A nanobody against a (2Fe-2S) ferredoxin domain-containing protein from Actinomycetes

Target sequence: MSRRGTGPEEPTLTVCRGCCCGRTEKHPEVDHRAQLSALQATGVRVRVVDCLDACERSNVVVVSPSPAGRDAGARPVWLGGVLDVETTTEVAEWVRAGGPGVADPPGFLDLQVFSPSRRTRAEAEL

Starting nanobody: QVQLQESGGGLVQAGGSLRLSCAASGGTDILLEMAWFRQAPGKAREFAAGIDLVQGTTDYEDSVKGRFTISRDNAKNTMYLQMNSLKPEDTAVYYCAATNWIGLEIARRPEEYDYWGKGTQVTVSS

This is the structural model for those sequences.
Amino acid sequence: MSRRGTGPEEPTLTVCRGCCCGRTEKHPEVDHRAQLSALQATGVRVRVVDCLDACERSNVVVVSPSPAGRDAGARPVWLGGVLDVETTTEVAEWVRAGGPGVADPPGFLDLQVFSPSRRTRAEAEL
Amino acid sequence: QVQLQESGGGLVQAGGSLRLSCAASGGTDILLEMAWFRQAPGKAREFAAGIDLVQGTTDYEDSVKGRFTISRDNAKNTMYLQMNSLKPEDTAVYYCAATNWIGLEIARRPEEYDYWGKGTQVTVSS
């Protein structure tokens, strides 16, 4: 269900902001608030959770497919090390283009993609 | 567990002012949007004012615009609703609400909010 508009036709973003993601102490060179603002500005729904249990990969962003993307066979894509404006911008452009299963991910994101454990994936409620 | 507790309600004469407080506790780092809803006797719970905790923007239902001001004190994890020029029509139970989702516009529907206080009664007499 979409928080706004006509329904959940769009991808969604999940970010952690609690245990190790978004922490100035761990990533002092990152403007974590500006990162969240940039993702919000895409117009898709953004969920913040306390921890995604992938602290070695912080900052983590999970891109969940739209209903159309899921029908095309896409699954949530886990991105780690989302630590600069360029990477954040590439994520934002991907979700604006329709996200997993609808648009090809920018090539820049290949290094950020990782596979979390089955337990971590299940616990993230994606 | 996020918990919300309202205070500051009471009886006031028309034209008067009240300030409501909503204290948040228990894992509040994930909260991205907060709002005040109100429910008059025999009516549905309706949006009164909301605040985006990422951008700092605010939104108001038309009948309270210019009279109510929503704000937040980050140091105290407390949201406020300053209600001026109160009218008998403002009589309602006022509820604090919060969510760990954020989008481009402040959510106005109750089902978009995950955490709720118990409410505080505001009664405006003529």

The starting design met the target with all three binding loops. In CDR1, Ile30 and Leu32 rested on the strand around target Val48. CDR2 lay against the helix carrying target Arg33, Leu36, Ser37 and Gln40. In CDR3, Asn100 and Ile102 paired their backbones with target Val48 and Val46, while Trp101 covered the neighbouring side chains.

Numbering is sequential along each chain rather than by an antibody scheme, and all substitutions are in the nanobody. Every structure, gain, loss and neutral result here was estimated by computation, not measured.

Candidate 1. Glu33→Trp in CDR1 was paired with Trp101→Asp in CDR3. Glu33 had no lasting contact, whereas Trp101 lay against target Arg3, Thr12, Arg45, Val46 and Arg47. The binder bearing both was predicted to fall far short of the starting design, which remained the working design. No reliable complex emerged. Losing the broad indole surface was a plausible cause, though the two effects could not be separated.

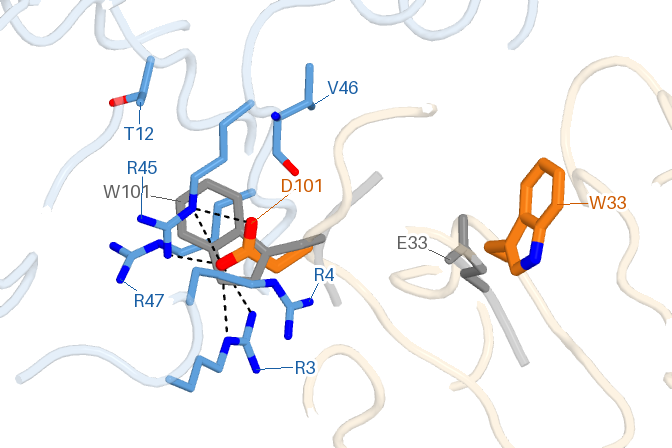
Trp101→Asp and Glu33→Trp with target Arg3, Arg45, Val46 and Arg47, showing old side chains in gray, new ones in orange and target residues in blue. The close-ups each come from a single predicted structure, whose polar contacts are dashed; the text follows the consensus of the predictions, so the two can differ.

Candidate 2. Leu32→Val shortened a CDR1 side chain that touched target Val48. Relative to the working design, it was predicted to bind far better, and it was carried forward. Valine touched the same residue, so the contacts did not explain the gain. A compact, beta-branched side chain may have fitted the space or supported the loop better.

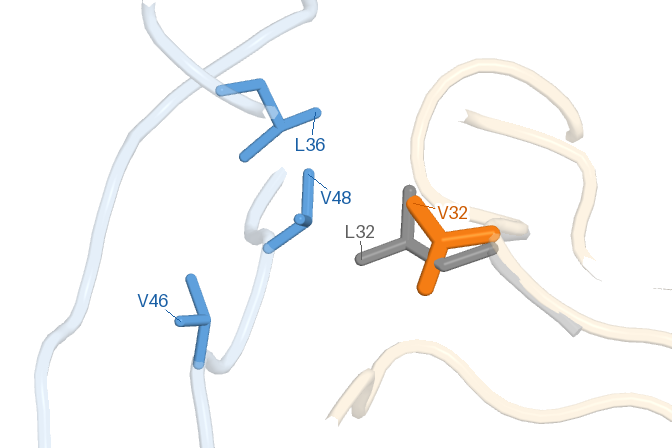
Leu32→Val with target Leu36, Val46 and Val48.

Candidate 3. Val54→Gly in CDR2 came with Glu105→Asp in CDR3. Val54 had nestled against target Leu36 and Ser37 and hydrogen-bonded through its backbone to Arg33; Glu105 had no regular partner. In the model, the pair hurt binding badly and was dropped. The binder could not be placed with confidence. Glycine may have removed useful packing and loosened CDR2, but it was not tested alone.

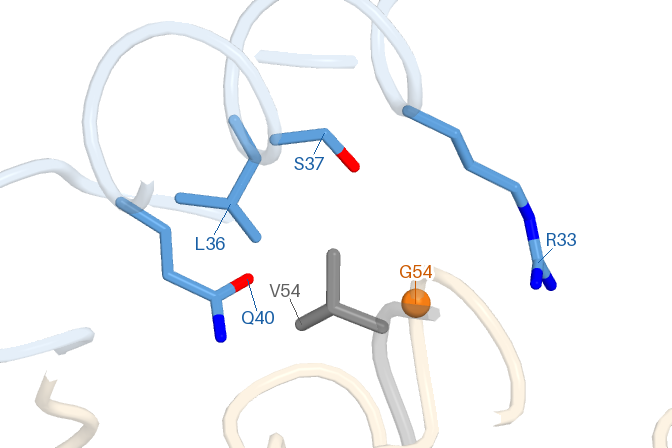
Val54→Gly with target Arg33, Leu36, Ser37 and Gln40.

Candidate 4. Val54→Asp put a charge at that same helix contact, and Glu112→Phe replaced a CDR3 residue lying against target Arg3. In this binder, the combination sharply reduced predicted binding and was set aside. The binding orientation became uncertain. A carboxylate beside target Leu36 could be costly to bury, although phenylalanine may also have contributed.

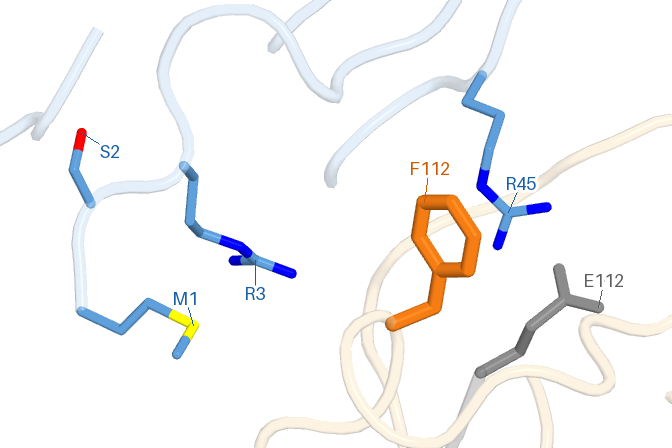
Glu112→Phe with target Met1, Ser2, Arg3 and Arg45.

Candidate 5. Leu53→Asp changed a CDR2 residue that only grazed target Arg33 at this stage, and Asn100→Tyr changed a CDR3 residue hydrogen-bonded to the backbone of target Val48. The variant was expected to bind much less avidly than the working design and was not kept. Asp53 made a backbone hydrogen bond to Arg33. Tyr100 retained the backbone pairing and leaned on Arg47, but lacked asparagine's additional bond to Val48. Binder Val54 gained contact with target Gln40, while binder Leu104 left Ala41 and Gly43. The new contacts may not have repaid these losses.

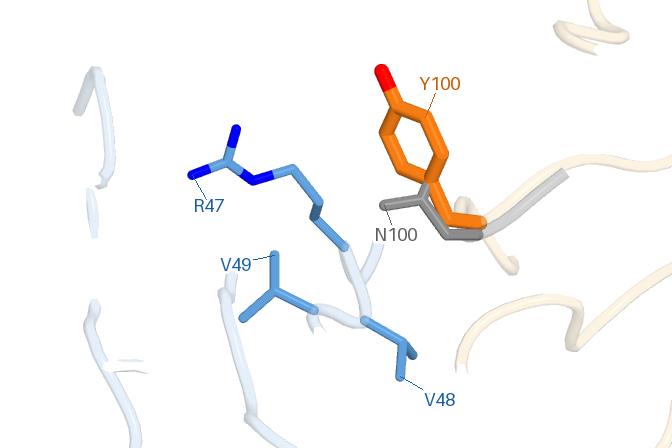
Asn100→Tyr with target Arg47, Val48 and Val49.

Candidate 6. Asp52→Ser in CDR2 accompanied Asp114→Asn in CDR3. Asp52 had hydrogen-bonded to target Gln40, and Asp114 had no persistent contact. Together they were predicted to impair binding severely and were rejected. Neither new residue engaged the target, and binder Val54 lost its backbone bond to Arg33. Serine was perhaps too short to reach Gln40 and hold CDR2 in place.

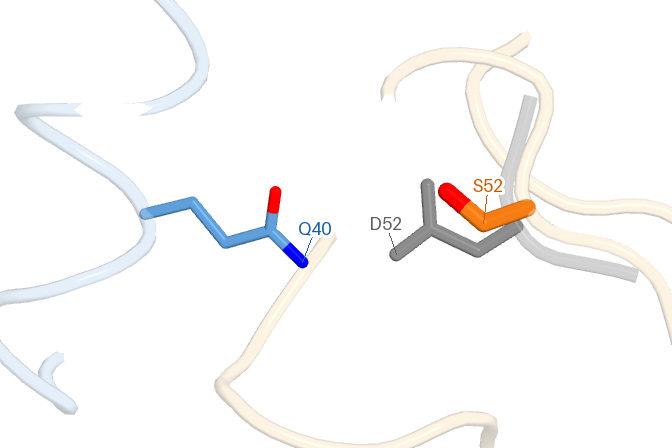
Asp52→Ser with target Gln40.

Candidate 7. Ile102→Leu and Glu105→Arg both altered CDR3. Ile102 had touched target Gln40 and Val46 and paired with the Val46 backbone; Glu105 was not engaged. The binder bearing both outperformed the working design in the prediction and replaced it. Leu102 kept the backbone pairing and the Gln40 contact but no longer packed against Val46, Arg105 found no partner, and binder Leu104 lost target Ala41. These contacts did not account for the improvement, and neither substitution could be credited alone.

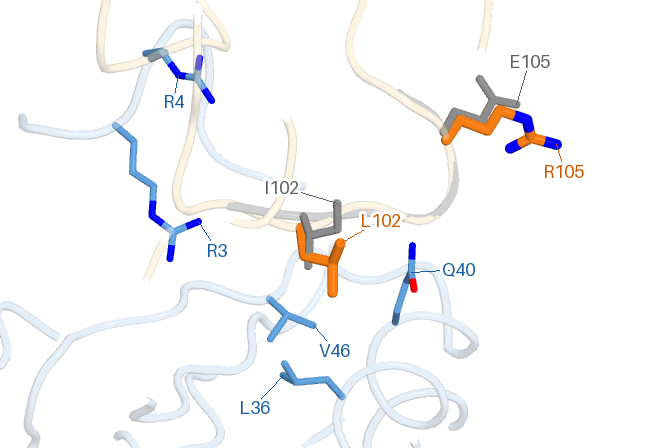
Ile102→Leu and Glu105→Arg with target Arg3, Arg4, Leu36, Gln40 and Val46.

Candidate 8. Asp114→Tyr put an aromatic ring at a CDR3 position with no lasting contact. Relative to the working design, predicted binding was about the same, so Asp114 stayed. Tyrosine did not engage the target either. This tolerance suggested that Asp52→Ser had been the more damaging half of candidate 6.

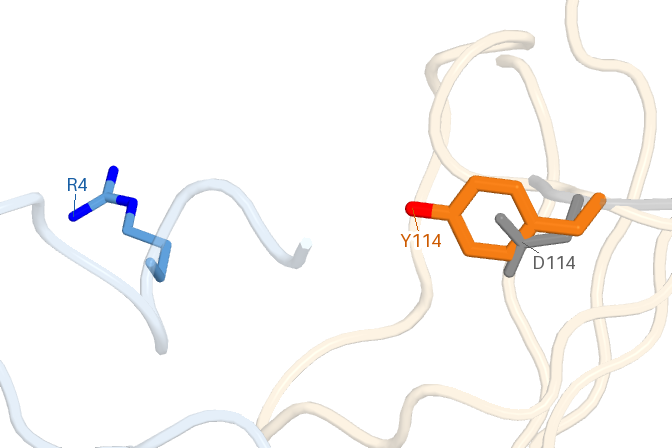
Asp114→Tyr with target Arg4.

Candidate 9. Glu112→Gly removed a CDR3 side chain that by now had no consistent contact with the target. The substitution neither helped nor hurt computed binding and was not adopted. Glycine also stayed clear, implying that the earlier contact with target Arg3 was dispensable.

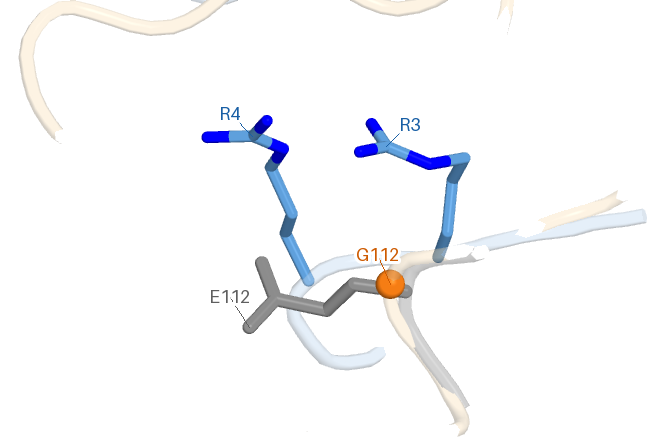
Glu112→Gly with target Arg3 and Arg4.

Candidate 10. Ile30→Leu moved the branch point of a CDR1 side chain lying across target Val48, Val49 and Asp50. In this binder, it reduced predicted binding, and Ile30 was retained. Leucine kept both valines but lost Asp50, while binder Leu102 picked up target Leu36. Isoleucine's shape seemed to follow the end of the strand more closely.

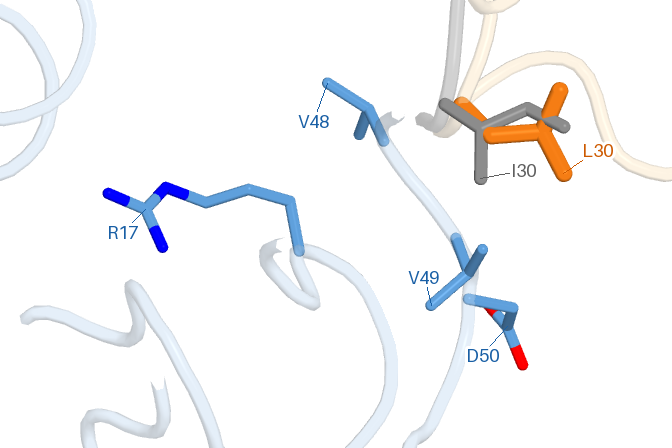
Ile30→Leu with target Arg17, Val48, Val49 and Asp50.

Candidate 11. Val54→Tyr enlarged the CDR2 residue that sat against target Leu36 and Ser37 and bonded to Arg33. The variant was predicted to bind far less avidly than the working design and was discarded. Tyrosine kept the backbone bond and the Leu36 contact but traded Ser37 for packing against Arg33; binder Leu102 again reached Leu36. Taken with the glycine and aspartate candidates, this suggested a site suited to a small hydrophobic side chain.

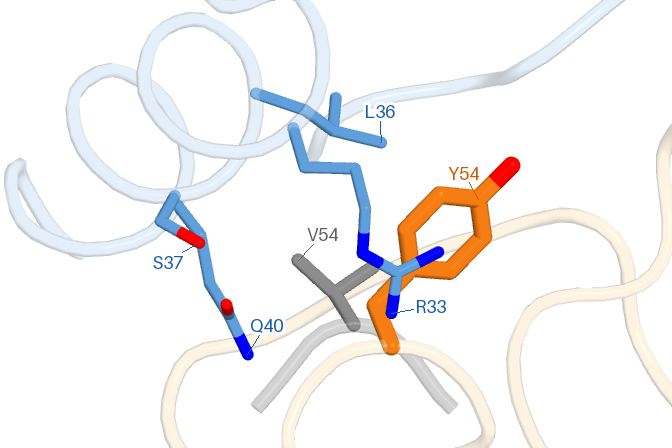
Val54→Tyr with target Arg33, Leu36, Ser37 and Gln40.

Candidate 12. Asp29→Glu in CDR1 was combined with Glu111→Arg in CDR3. Asp29 had brushed target Arg17 and Gly18, and Glu111 had no stable partner. The pair made no real difference to predicted binding and was not taken forward. Glu29 came near the similarly charged target Asp50, and Arg111 remained unengaged. Any repulsion was apparently small or offset.

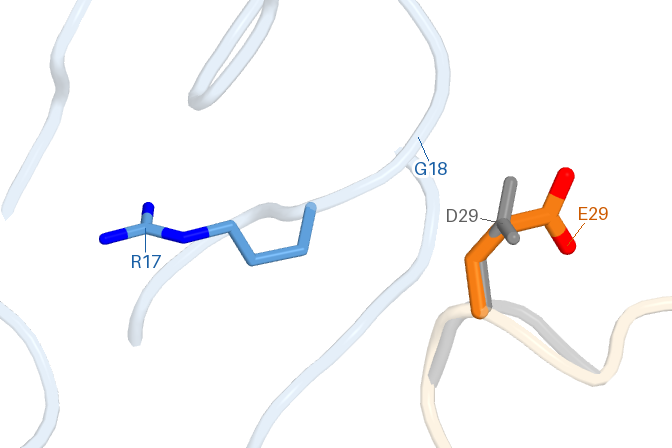
Asp29→Glu with target Arg17 and Gly18.

Candidate 13. Val32→Leu restored the original CDR1 residue where valine touched target Val48. The binder bearing it underperformed the working design by a wide predicted margin, so Val32 stayed. Leucine still touched Val48. The result mirrored candidate 2, again pointing to side-chain size or shape rather than a change of partner.

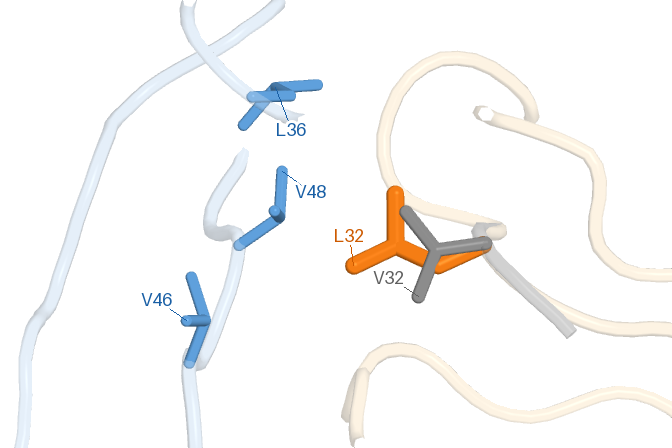
Val32→Leu with target Leu36, Val46 and Val48.

Candidate 14. Pro110→Asn replaced a rigid CDR3 residue lying away from the target. Relative to the working design, it was expected to bind about equally well, and proline was kept. Asparagine formed no contact, and the binding surface did not appear to depend on proline's constraint.

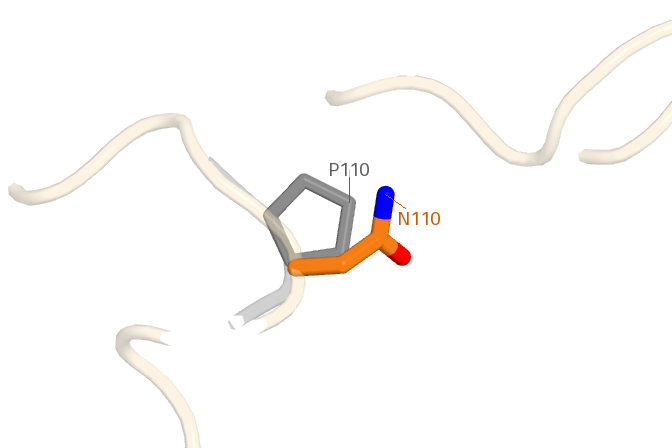
Pro110→Asn, with no target residue close enough to be drawn.

Candidate 15. Val32→Leu, at the contact with target Val48, was joined by Glu111→Arg at an unengaged CDR3 position. The combination greatly hurt modelled binding and was abandoned. No dependable arrangement of the two proteins was found. Leucine was the likelier cause, since it had produced a large predicted loss by itself.

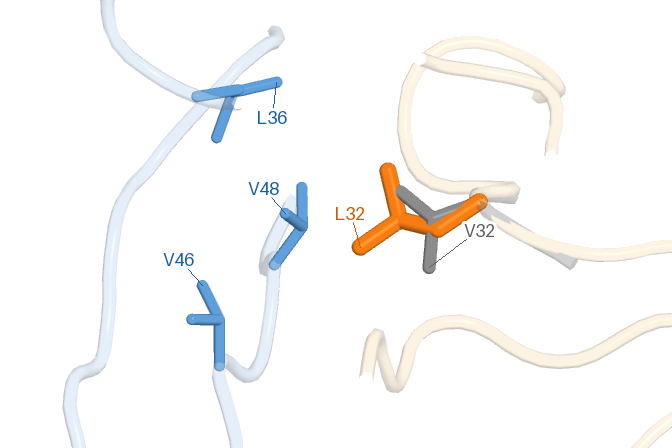
Val32→Leu, from the double substitution, with target Leu36, Val46 and Val48.

Candidate 16. Trp101→Thr shrank the CDR3 residue covering target Arg3, Arg45, Val46 and Arg47. In this binder, it lowered predicted binding, and tryptophan was retained. Threonine reached only Arg45. An indole can lie along arginine side chains and interact with their positive charges, and losing that surface could explain both this result and candidate 1.

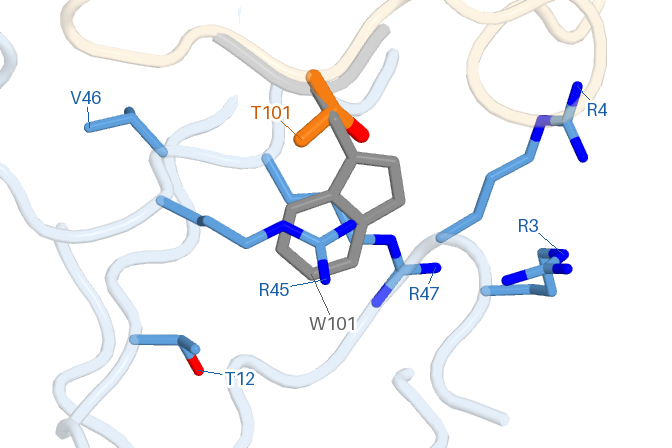
Trp101→Thr with target Arg3, Arg45, Val46 and Arg47.

Candidate 17. Glu111→Arg alone reversed the charge of a CDR3 residue that had no regular contact. The variant was expected to bind about as well as the working design, which stood unchanged. Arginine only skimmed target Ser2 and Gly5, probably too lightly to matter.

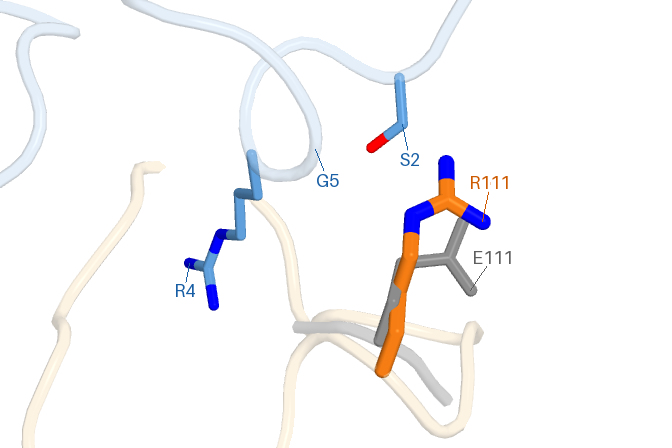
Glu111→Arg with target Ser2, Arg4 and Gly5.

Candidate 18. Leu102→Lys introduced a charge where leucine touched target Gln40 and paired with the Val46 backbone. It was predicted to impair binding drastically and was rejected. The model gave no trustworthy placement. This position between helix and strand had accepted isoleucine and leucine, so burying a charged amine there was the likely problem.

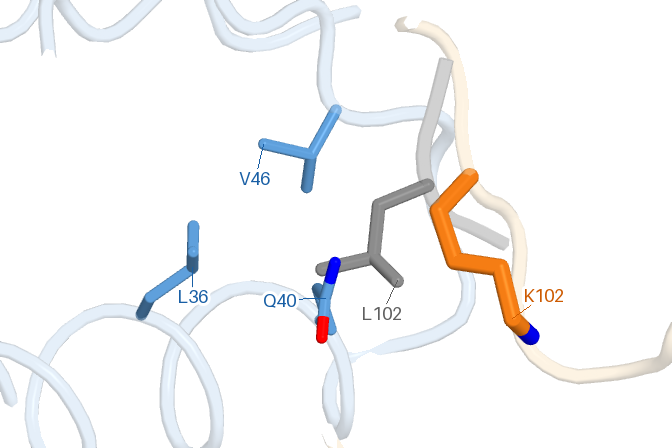
Leu102→Lys with target Leu36, Gln40 and Val46.

The best design overall was candidate 7, carrying Leu32→Val, Ile102→Leu and Glu105→Arg. It was predicted to bind far better than the starting design, with a confidently modelled interface.

Final nanobody: QVQLQESGGGLVQAGGSLRLSCAASGGTDILVEMAWFRQAPGKAREFAAGIDLVQGTTDYEDSVKGRFTISRDNAKNTMYLQMNSLKPEDTAVYYCAATNWLGLRIARRPEEYDYWGKGTQVTVSS

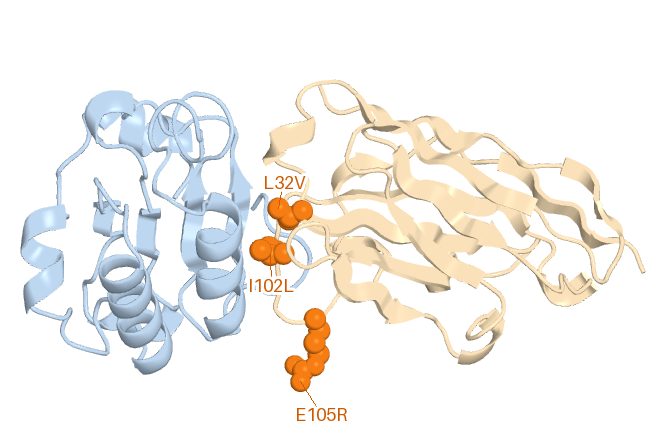
The whole final complex, with the target in pale blue, the binder in pale orange and side chains that differ from the start as orange spheres.

The predictions favored a binder that gripped the target's strand and helix together. Along the strand, they favored backbone pairing from binder positions 100 and 102 to target Val48 and Val46, with asparagine at 100 adding a hydrogen bond and a branched hydrophobic residue at 102. Between them, Trp101 supplied a broad aromatic face for the target's arginines. Beside target Val48, beta-branched residues were preferred, with Val32 the clearest preference and Ile30 a smaller one.

On the helix, the favored arrangement placed a compact Val54 against target Leu36 and Ser37. Binder Asp52, Gln55 and the Gly103 backbone hydrogen-bonded to target Gln40, although Gln55 and Gly103 were never varied.

The predictions argued against leucine at binder positions 30 and 32, a bulky ring at 54, a small residue at 101 and lysine at 102. Glycine or aspartate at 54, serine at 52, aspartate at 53 and tyrosine at 100 were also suspect, but appeared only in pairs. Single substitutions at 110, 111, 112 and 114 were computed to be neutral, leaving side-chain fit at the strand and helix as the main concern.